# Fitting a nanobody to the helices of a Flavobacteriaceae protein

A leucine sat in the middle of this binding site, on a helix that also carried a tyrosine, a second leucine and a valine. Acidic side chains bordered this greasy patch. The surface belonged to a carboxymuconolactone decarboxylase-like domain-containing protein from Flavobacteriaceae, and the binder facing it was a nanobody of 118 residues.

Target sequence: MKTTTGHVNTSVEIRQLELVRLRIGYINECPFAINLHYNELKSLGETDYKLLLVSVWREAPHFSEKEIALFTLTDYIISYENDMRPENVFALLKPHFNKEQITTLTQVVKQIDLWTRSIKHLKLITTCKNKVTKNVVI

Starting nanobody: QVQLQESGGGLVQAGGSLRLSCAASGSISSGDIMGWYRQAPGKEREFVAAINGVGYAAYADSVKGRFTISRDNAKNTVYLQMNSLKPEDTAVYYCAVLSVRGSGRVYWGQGTQVTVSS

Computed backbone of the complex, before any changes:
């Protein structure tokens, strides 16, 4: 049963938020975001194989319909190689998420997308790039 | 477009070691997965190991503890160190790149034969 009252607004699960964040980390090629959200998902019980496959979720049979909806929304919001019409995207989401949850997911997607791109723009480029640099204690 | 070149296969006795290499040409990102799959005669291709650009790796249970995957991002090259080899490891080993960009973007190498004699 879906509810729309403010007193019963169900938040998006932490695991679902972290999957969105990891997906954006892969898309934006941000090693810091990948490392942070990958480790969080591991602590929540996800396997390495599944978490690697988030980068290619369309080709992997390992994701539930709800997870497929999450990644579809994520890629749609940031226009990442997505040619689906909006009505088709939301049709995938309706069985799994109410309007308030979709709004929350949309906000999270936009925030992490901006954050990962901003890290690259600011003086944190080396922490976001996949660059092998040893920290040296002088 | 990514092109893949494997090397390092061959014949080895059980208990021996081999190191496979796979160099990728073209654009590879830190979100892309580089990995190894294998196919024994009469069997379907199966996952062996994979690694992303930040160093997270996954292994099939059958090779865990014996195989180590690593990646040199500057060279766009993935390695598979195979220790304690068994006859059941005999297969053609395929390098794969699973790209975060676009649908259906799995790139395969031509394969390298690994034969483990008892």
């Amino acid at each position: 049963m879906k509810t729309t009252t403010g007193h019963v607004n169900t938040s998006v699960e932490i695991r679902q938020l972290e999957l969105v964040r990891l997906r954006i980390g892969y898309i934006n090629e941000c090693p810091f975001a990948i490392n942070l959200h990958y480790n969080e998902l591991k602590s929540l019980g996800e396997t390495d194989y599944k978490l690697l496959l988030v980068s290619v979720w369309r080709e992997a049979p390992h994701f539930s319909e709800k997870e497929i909806a999450l990644f579809t929304l994520t890629d749609y919001i940031i226009s990442y190689e997505n040619d689906m019409r909006p009505e088709n995207v939301f049709a995938l989401l309706k069985p799994h998420f109410n309007k308030e949850q979709i709004t929350t997911l949309t906000q999270v997607v936009k925030q992490i997308d901006l954050w990962t791109r901003s890290i690259k723009h600011l003086k944190l480029i080396t922490t976001c790039k996949n660059k092998v640099t040893k920290n040296v204690v002088i | 477009q990514v092109q893949l070149q494997e090397s390092g296969g061959g014949l080895v006795q059980a208990g021996g070691s081999l190191r496979l290499s796979c160099a990728a040409s073209g654009s590879i990102s830190s979100g892309d997965i580089m990995g190894w799959y294998r196919q024994a005669p009469g069997k379907e291709r199966e996952f062996v190991a994979a690694i992303n650009g930040v160093g997270y790796a996954a292994y099939a249970d059958s090779v865990k503890g014996r195989f180590t995957i690593s990646r040199d991002n500057a060279k766009n090259t993935v390695y598979l160190q195979m220790n304690s080899l068994k006859p059941e490891d005999t297969a053609v080993y395929y390098c794969a790149v699973l790209s975060v960009r676009g649908s259906g973007r799995v790139y395969w190498g031509q394969g390298t034969q690994v034969t483990v004699s008892s």

All structures and binding outcomes described here were computed, and none was measured. Numbering runs sequentially along each chain and follows no antibody scheme.

That central leucine was the target's L52, touched at the start by the binder's I33 in CDR1 and N52 in CDR2. The third binding loop, CDR3, stretched across target Y26, E29 and V56 to Y80 and E81. In each round, a script made changes to the running best, the highest-ranked design up to that point.

## The acidic rim and CDR3

Round 1 combined S30→K in CDR1 with G104→N in CDR3, and the design ranked higher, becoming the running best. Binder S30 had only brushed the target around E29 and P31, and the lysine found no lasting partner. N104, however, settled against target E59, which the glycine had hardly reached. That contact or the added positive charge near an acidic rim may have helped, but the two changes were not tested apart.

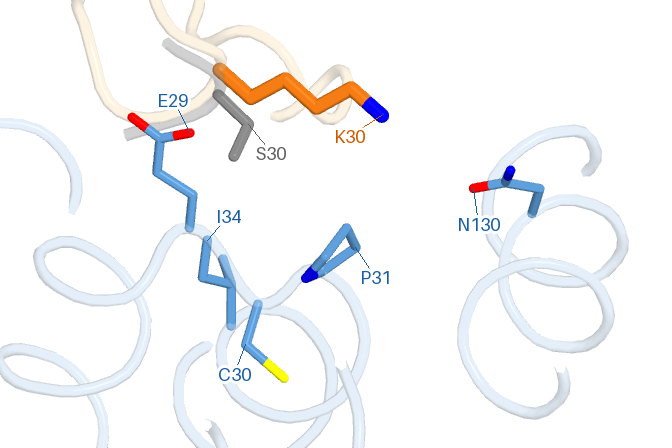
S30→K near target E29, C30, P31 and I34, with the old side chain in gray, the new one in orange and target residues in blue. Dashes in these pictures mark polar contacts in a single prediction; some don't hold up in repeat predictions, and the text doesn't count them.

Round 2 made A50→L and A57→W in CDR2, along with V100→I and R101→Y in CDR3. It ranked far lower. Both alanines had lain at the edge of target L52, while V100 had rested on target S55 and R101 had formed a salt bridge with target E29. The variant could not be placed reliably on the target. Crowding near L52 was one possibility, though no single change could be blamed.

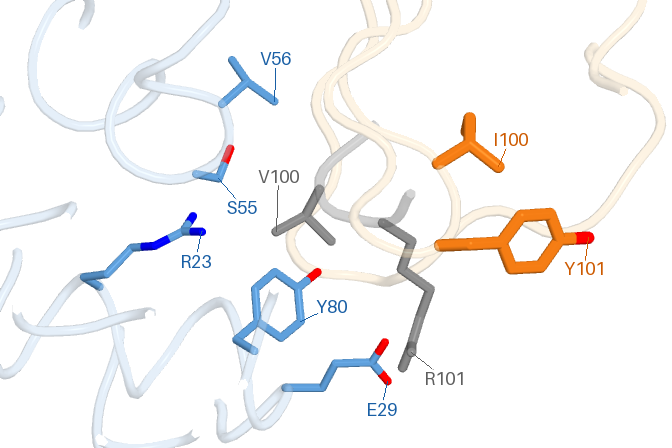
V100→I and R101→Y, laid onto the earlier design's pose beside target R23, E29, S55 and Y80.

## The central leucine and the neighboring helix

With I33→F in CDR1 and Y56→L in CDR2, round 3 ranked far below the running best. Binder I33 had touched target L52 and L53, whereas phenylalanine touched L52 and Y26. Binder Y56 had hydrogen-bonded to target N35 and N39 while lying against Y38. Leucine, which has no hydroxyl, kept only the Y38 contact. The nanobody also shifted, losing a backbone hydrogen bond from its G31 to target S55 and bringing its D32 close to target E29. Repulsion between those acids may have added to the cost.

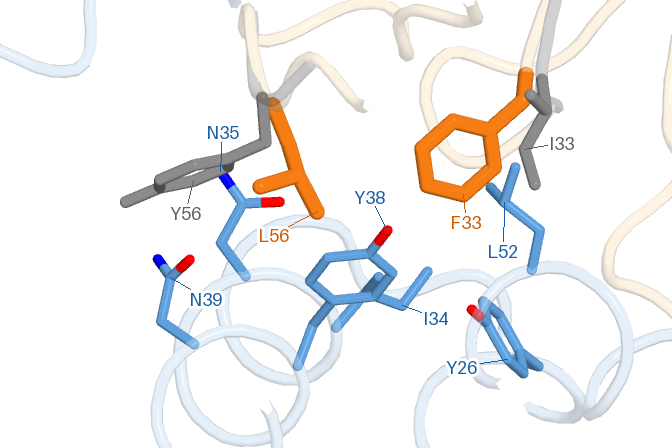
Y56→L and I33→F among target Y26, N35, Y38, N39 and L52, with the old binder laid onto the new pose.

## From target E59 across to E29

Round 4 tried V106→I alone in CDR3, which ranked higher and was carried forward. Both side chains leaned on target E59. Isoleucine's extra carbon may have covered the nonpolar stem of that glutamate more fully, although the contacts showed no clear difference.

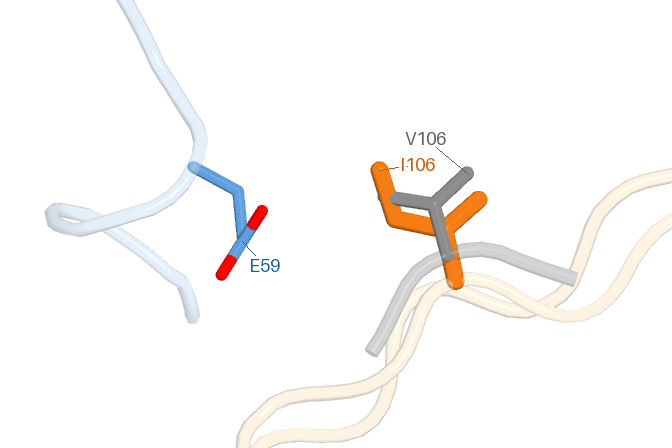
V106→I beside target E59.

A50→D in CDR2 and R101→H in CDR3 came together in round 5, and the result ranked far lower. No dependable pose emerged. In the earlier arrangement, aspartate would have put a charge beside the oily target L52, where shedding water is costly. Histidine, shorter than arginine and mostly neutral, would probably have given up the salt bridge to target E29. The round could not separate these effects.

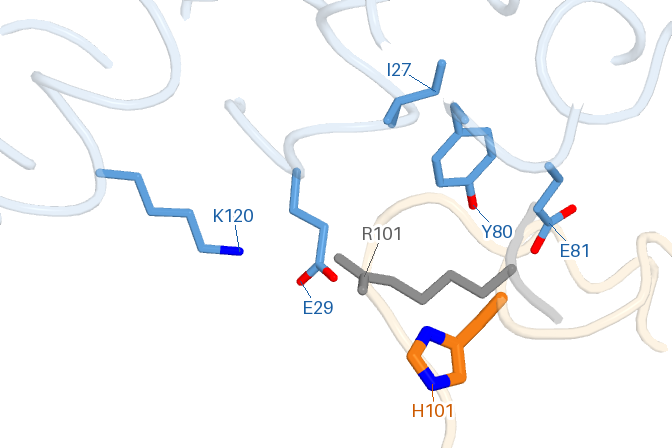
R101→H, overlaid on the earlier design's pose near target I27, E29, Y80 and E81.

In round 6, the single CDR3 change L98→F ranked far lower. Phenylalanine lay against target V56 just as leucine had, but the backbone hydrogen bond between binder G31 and target S55 disappeared. The rigid ring may have been hard to accommodate with the loops as they then stood, though the contacts did little to explain so large a drop.

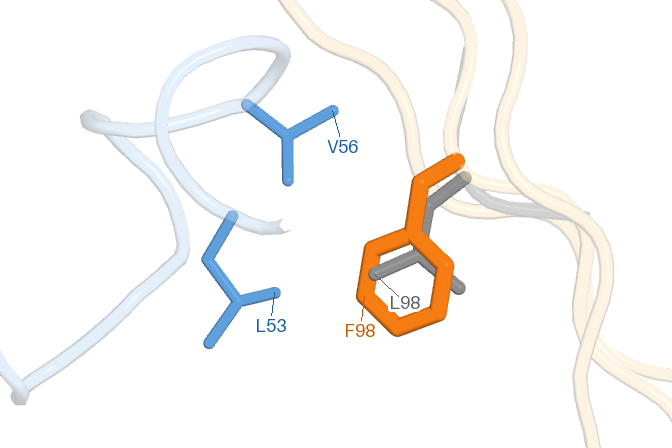
L98→F next to target L53 and V56.

Round 7 brought S29→Y and G31→I into CDR1, and V100→L and R101→M into CDR3. This design ranked far beneath the running best. Binder S29 and R101 had both engaged target E29, G31 had bonded to target S55, and V100 had sat against target Y26 and S55. The changes added bulk and removed a charge in one small region, but without a trustworthy pose the cause stayed uncertain.

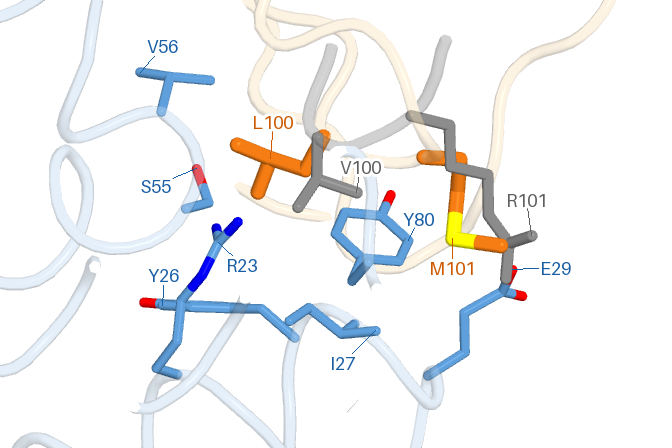
V100→L and R101→M, placed on the earlier design's pose with target Y26, E29, S55 and Y80.

## Around target Y38 and I34

Round 8 paired I33→V in CDR1 with Y56→N in CDR2. It ranked higher, and both changes were kept. V33 held on to target L52 while releasing L53, and N56 stayed against target Y38 without the tyrosine's hydrogen bonds to N35 and N39. The pose shifted, so that binder V100 gained packing against target Y80 and binder G31 lost its bond to target S55. Binder R105 also drew near the like-charged target R23 and R58.

On contacts alone this looked like a poor trade, so perhaps the smaller side chains let the whole nanobody sit more comfortably. The same hydrogen bonds had vanished in round 3, which suggested that their loss alone had not caused that fall.

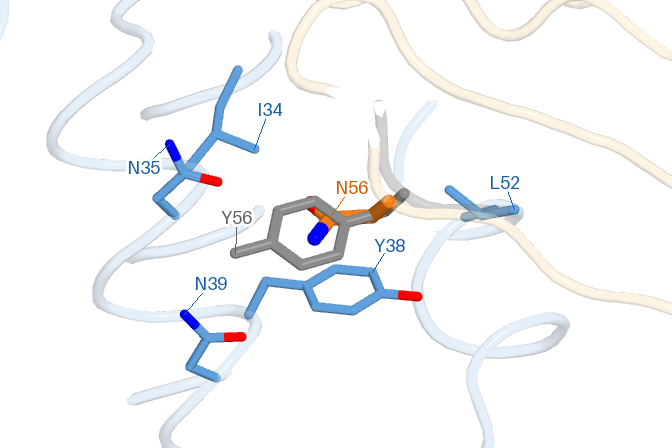
Y56→N facing target N35, Y38 and N39.

G31→I, tried by itself in round 9, ranked lower. This CDR1 glycine had only skimmed the surface, whereas isoleucine pressed on target Y26, E29 and I34. Its neighbors paid for that: binder S29, K30 and V54 lost their contacts with target E29, P31 and I34, respectively. The branched side chain seemed to act as a wedge.

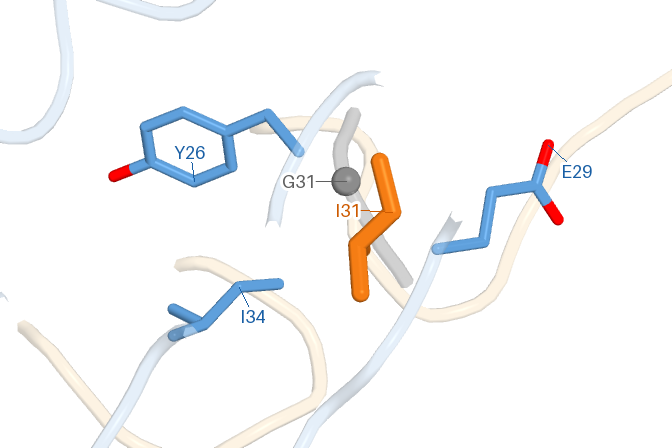
G31→I with target Y26, E29 and I34.

## The CDR3 tip and target Y80 and E81

Round 10 made the change R101→G, which ranked about level with the running best and was not adopted. The salt bridge to target E29 went, leaving glycine in faint contact with target Y80 and E81. Meanwhile binder N104 met target V56, and binder R105 moved off target E59 and away from target R23 and R58. Either the salt bridge was worth little, or those adjustments made up for it.

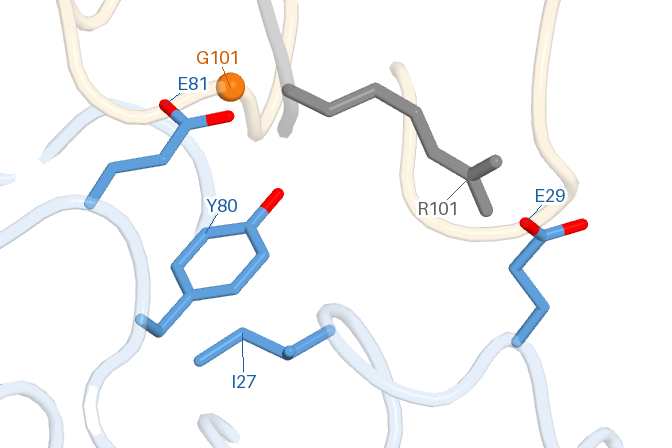
R101→G near target E29, Y80 and E81.

I51→V in CDR2 and G102→R in CDR3 left the ranking essentially unchanged in round 11, and neither was kept. Position 51 only grazed target L52 with either side chain. R102 preserved the backbone hydrogen bond to target E81 and added packing there, while binder R101 lost its salt bridge to target E29. Once more, that bridge went at no evident net cost.

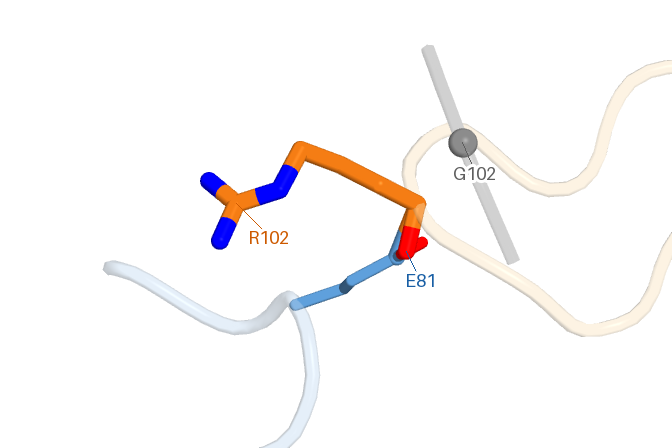
G102→R alongside target E81.

Round 12 reversed a charge with R101→E, and the design ranked lower. The glutamate made a backbone hydrogen bond to target Y80, but it sat close to the negative target E29, and binder V100 lost its packing on Y80. Read alongside round 10, this suggested that the position tolerated losing an attraction better than gaining a repulsion.

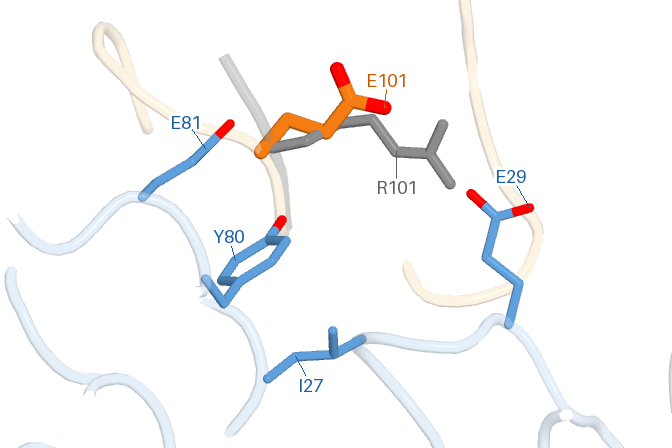
R101→E among target I27, E29, Y80 and E81.

## CDR3 between target Y26 and V56

In round 13, A57→Y in CDR2 and V100→W in CDR3 together ranked lower. The tyrosine engaged the target no more than alanine had. Tryptophan hydrogen-bonded to the backbone of target Y26, but gave up valine's contact with target S55 and its backbone bond to target Y80. Binder G102 also lost its bond to target E81. The large ring may have displaced the loop, though the tyrosine could have contributed too.

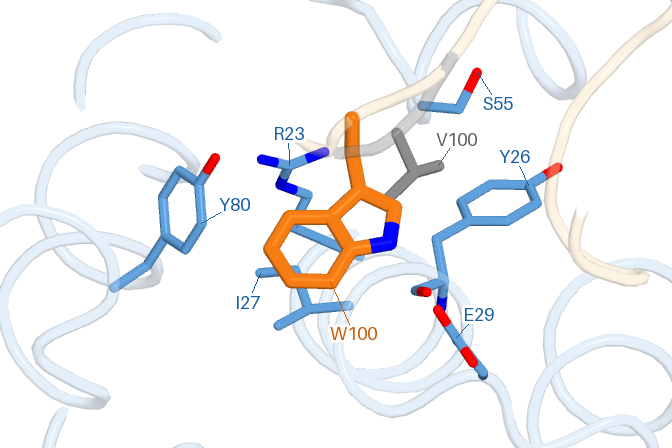
V100→W surrounded by target Y26, I27, S55 and Y80.

Round 14 rewrote much of CDR3 with L98→F, G102→P, S103→G and N104→G. It ranked higher and became the running best. F98 now reached target L53 as well as V56, and P102 exchanged the bond to target E81 for a nonpolar contact with target I27. The new glycines made little or no contact. Hydrogen bonds appeared from binder S29 to target E29, binder N52 to target Y26, and the backbone of binder V100 to target R23, while some packing on target P31 and I34 was lost.

L98→F alone had ranked far lower in round 6, so its surroundings appeared to matter. A stiff proline followed by flexible glycines may have reshaped the loop to admit the ring, or the shift in round 8 may already have made room.

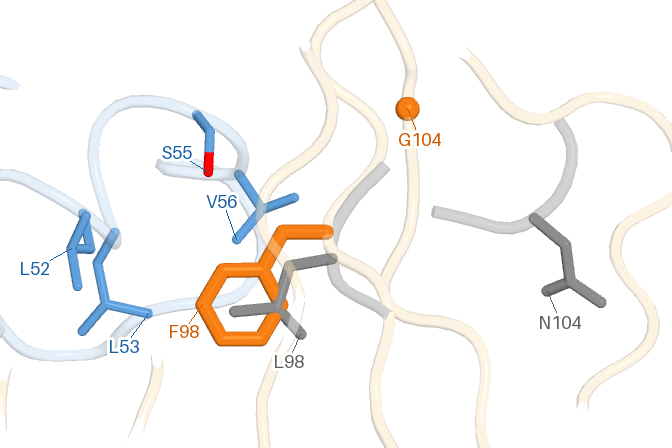
L98→F and N104→G by target L52, L53, S55 and V56.

Round 15 introduced N56→W in CDR2 and V100→F in CDR3, and it ranked lower. W56 kept the contact with target Y38, touched N39 and hydrogen-bonded to N35. F100 retained valine's partners and added target I27 and S55. These gains did not explain the outcome, a reminder that a busier interface need not rank higher.

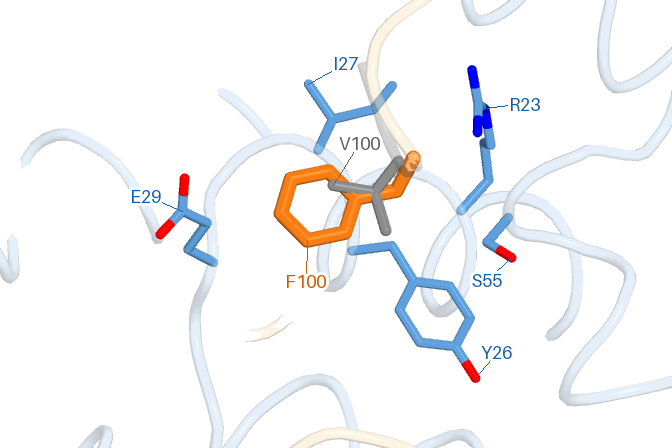
V100→F with target R23, Y26, I27, E29 and S55.

## The helix carrying target Y49 and L52

A50→F in CDR2 and I106→A in CDR3 sent round 16 far lower in the ranking. Phenylalanine spread over target Y49, L52 and L53, but the binder's framework residue Y37 lost its hydrogen bond to Y49, and binder D32 approached the like-charged target E29. A106 surrendered isoleucine's packing on target V56 and E59, along with its backbone bond to E59. Overfilling one spot and emptying another were both plausible causes.

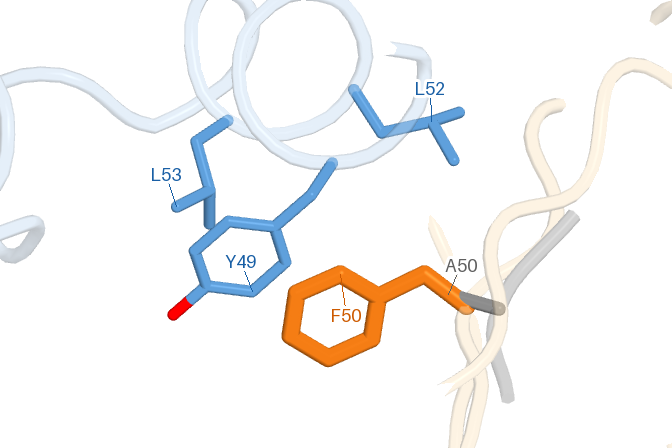
A50→F against target Y49, L52 and L53.

Round 17 combined G31→A in CDR1 with N56→E, A57→K and A58→V in CDR2, and the variant ranked far lower. Binder N56 had rested on target Y38 and binder A58 on target D48 and Y49, while the other two positions had made only glancing contact. New charges and extra bulk may have disturbed that fit, but the modelled pose was too uncertain to tell.

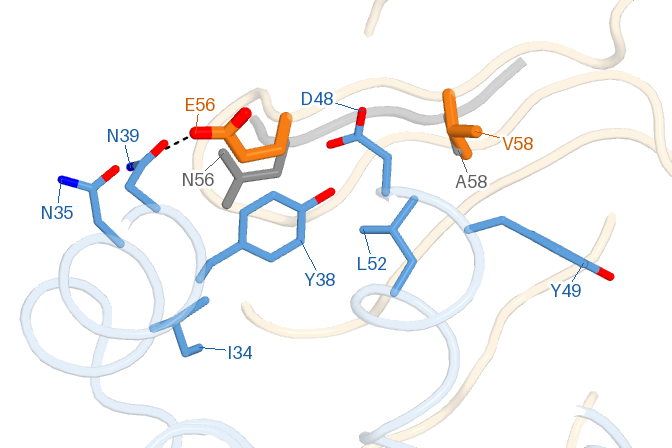
N56→E and A58→V, set onto the earlier design's pose near target Y38, D48, Y49 and L52.

## The interface as a whole

The best design overall came from round 14. It ranked far higher than the start and had a confidently predicted interface, carrying S30→K, I33→V, Y56→N, L98→F, G102→P, S103→G and V106→I. Position 104 had returned to glycine.

Final nanobody: QVQLQESGGGLVQAGGSLRLSCAASGSISKGDVMGWYRQAPGKEREFVAAINGVGNAAYADSVKGRFTISRDNAKNTVYLQMNSLKPEDTAVYYCAVFSVRPGGRIYWGQGTQVTVSS

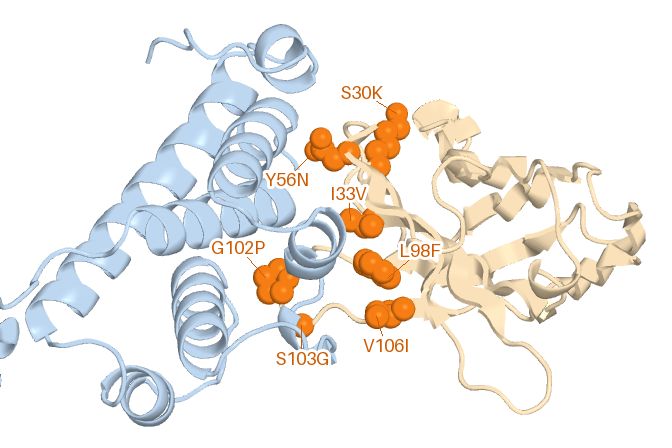
The final complex, with the target in pale blue, the binder in pale orange and side chains that differ from the start as orange spheres.

The predictions favored close, mostly nonpolar coverage of the target helix around L52. Binder V33 and N52 met that leucine, while F47, A58 and the hydrogen-bonding Y37 held target Y49. Farther along, isoleucine was preferred to valine at binder position 106, against target E59. F98 covered target L53 and V56, but appeared in a favored design only with the remodelled CDR3.

Across the rest of the site, the favored design used compact residues: a polar S29 at target E29, N56 at target Y38, and nonpolar V54, V100 and P102 at target P31, Y26 and I27, respectively. Neither the starting tyrosine's hydrogen bonds at binder position 56 nor the salt bridge from R101 seemed essential to predicted binding.

The clearest things to avoid were isoleucine in place of binder G31 and an acid at position 101, near target E29. Every design that enlarged binder A50, A57 or V100 also ranked lower, although always with other changes present. At those positions, the predictions leaned toward keeping the side chains small.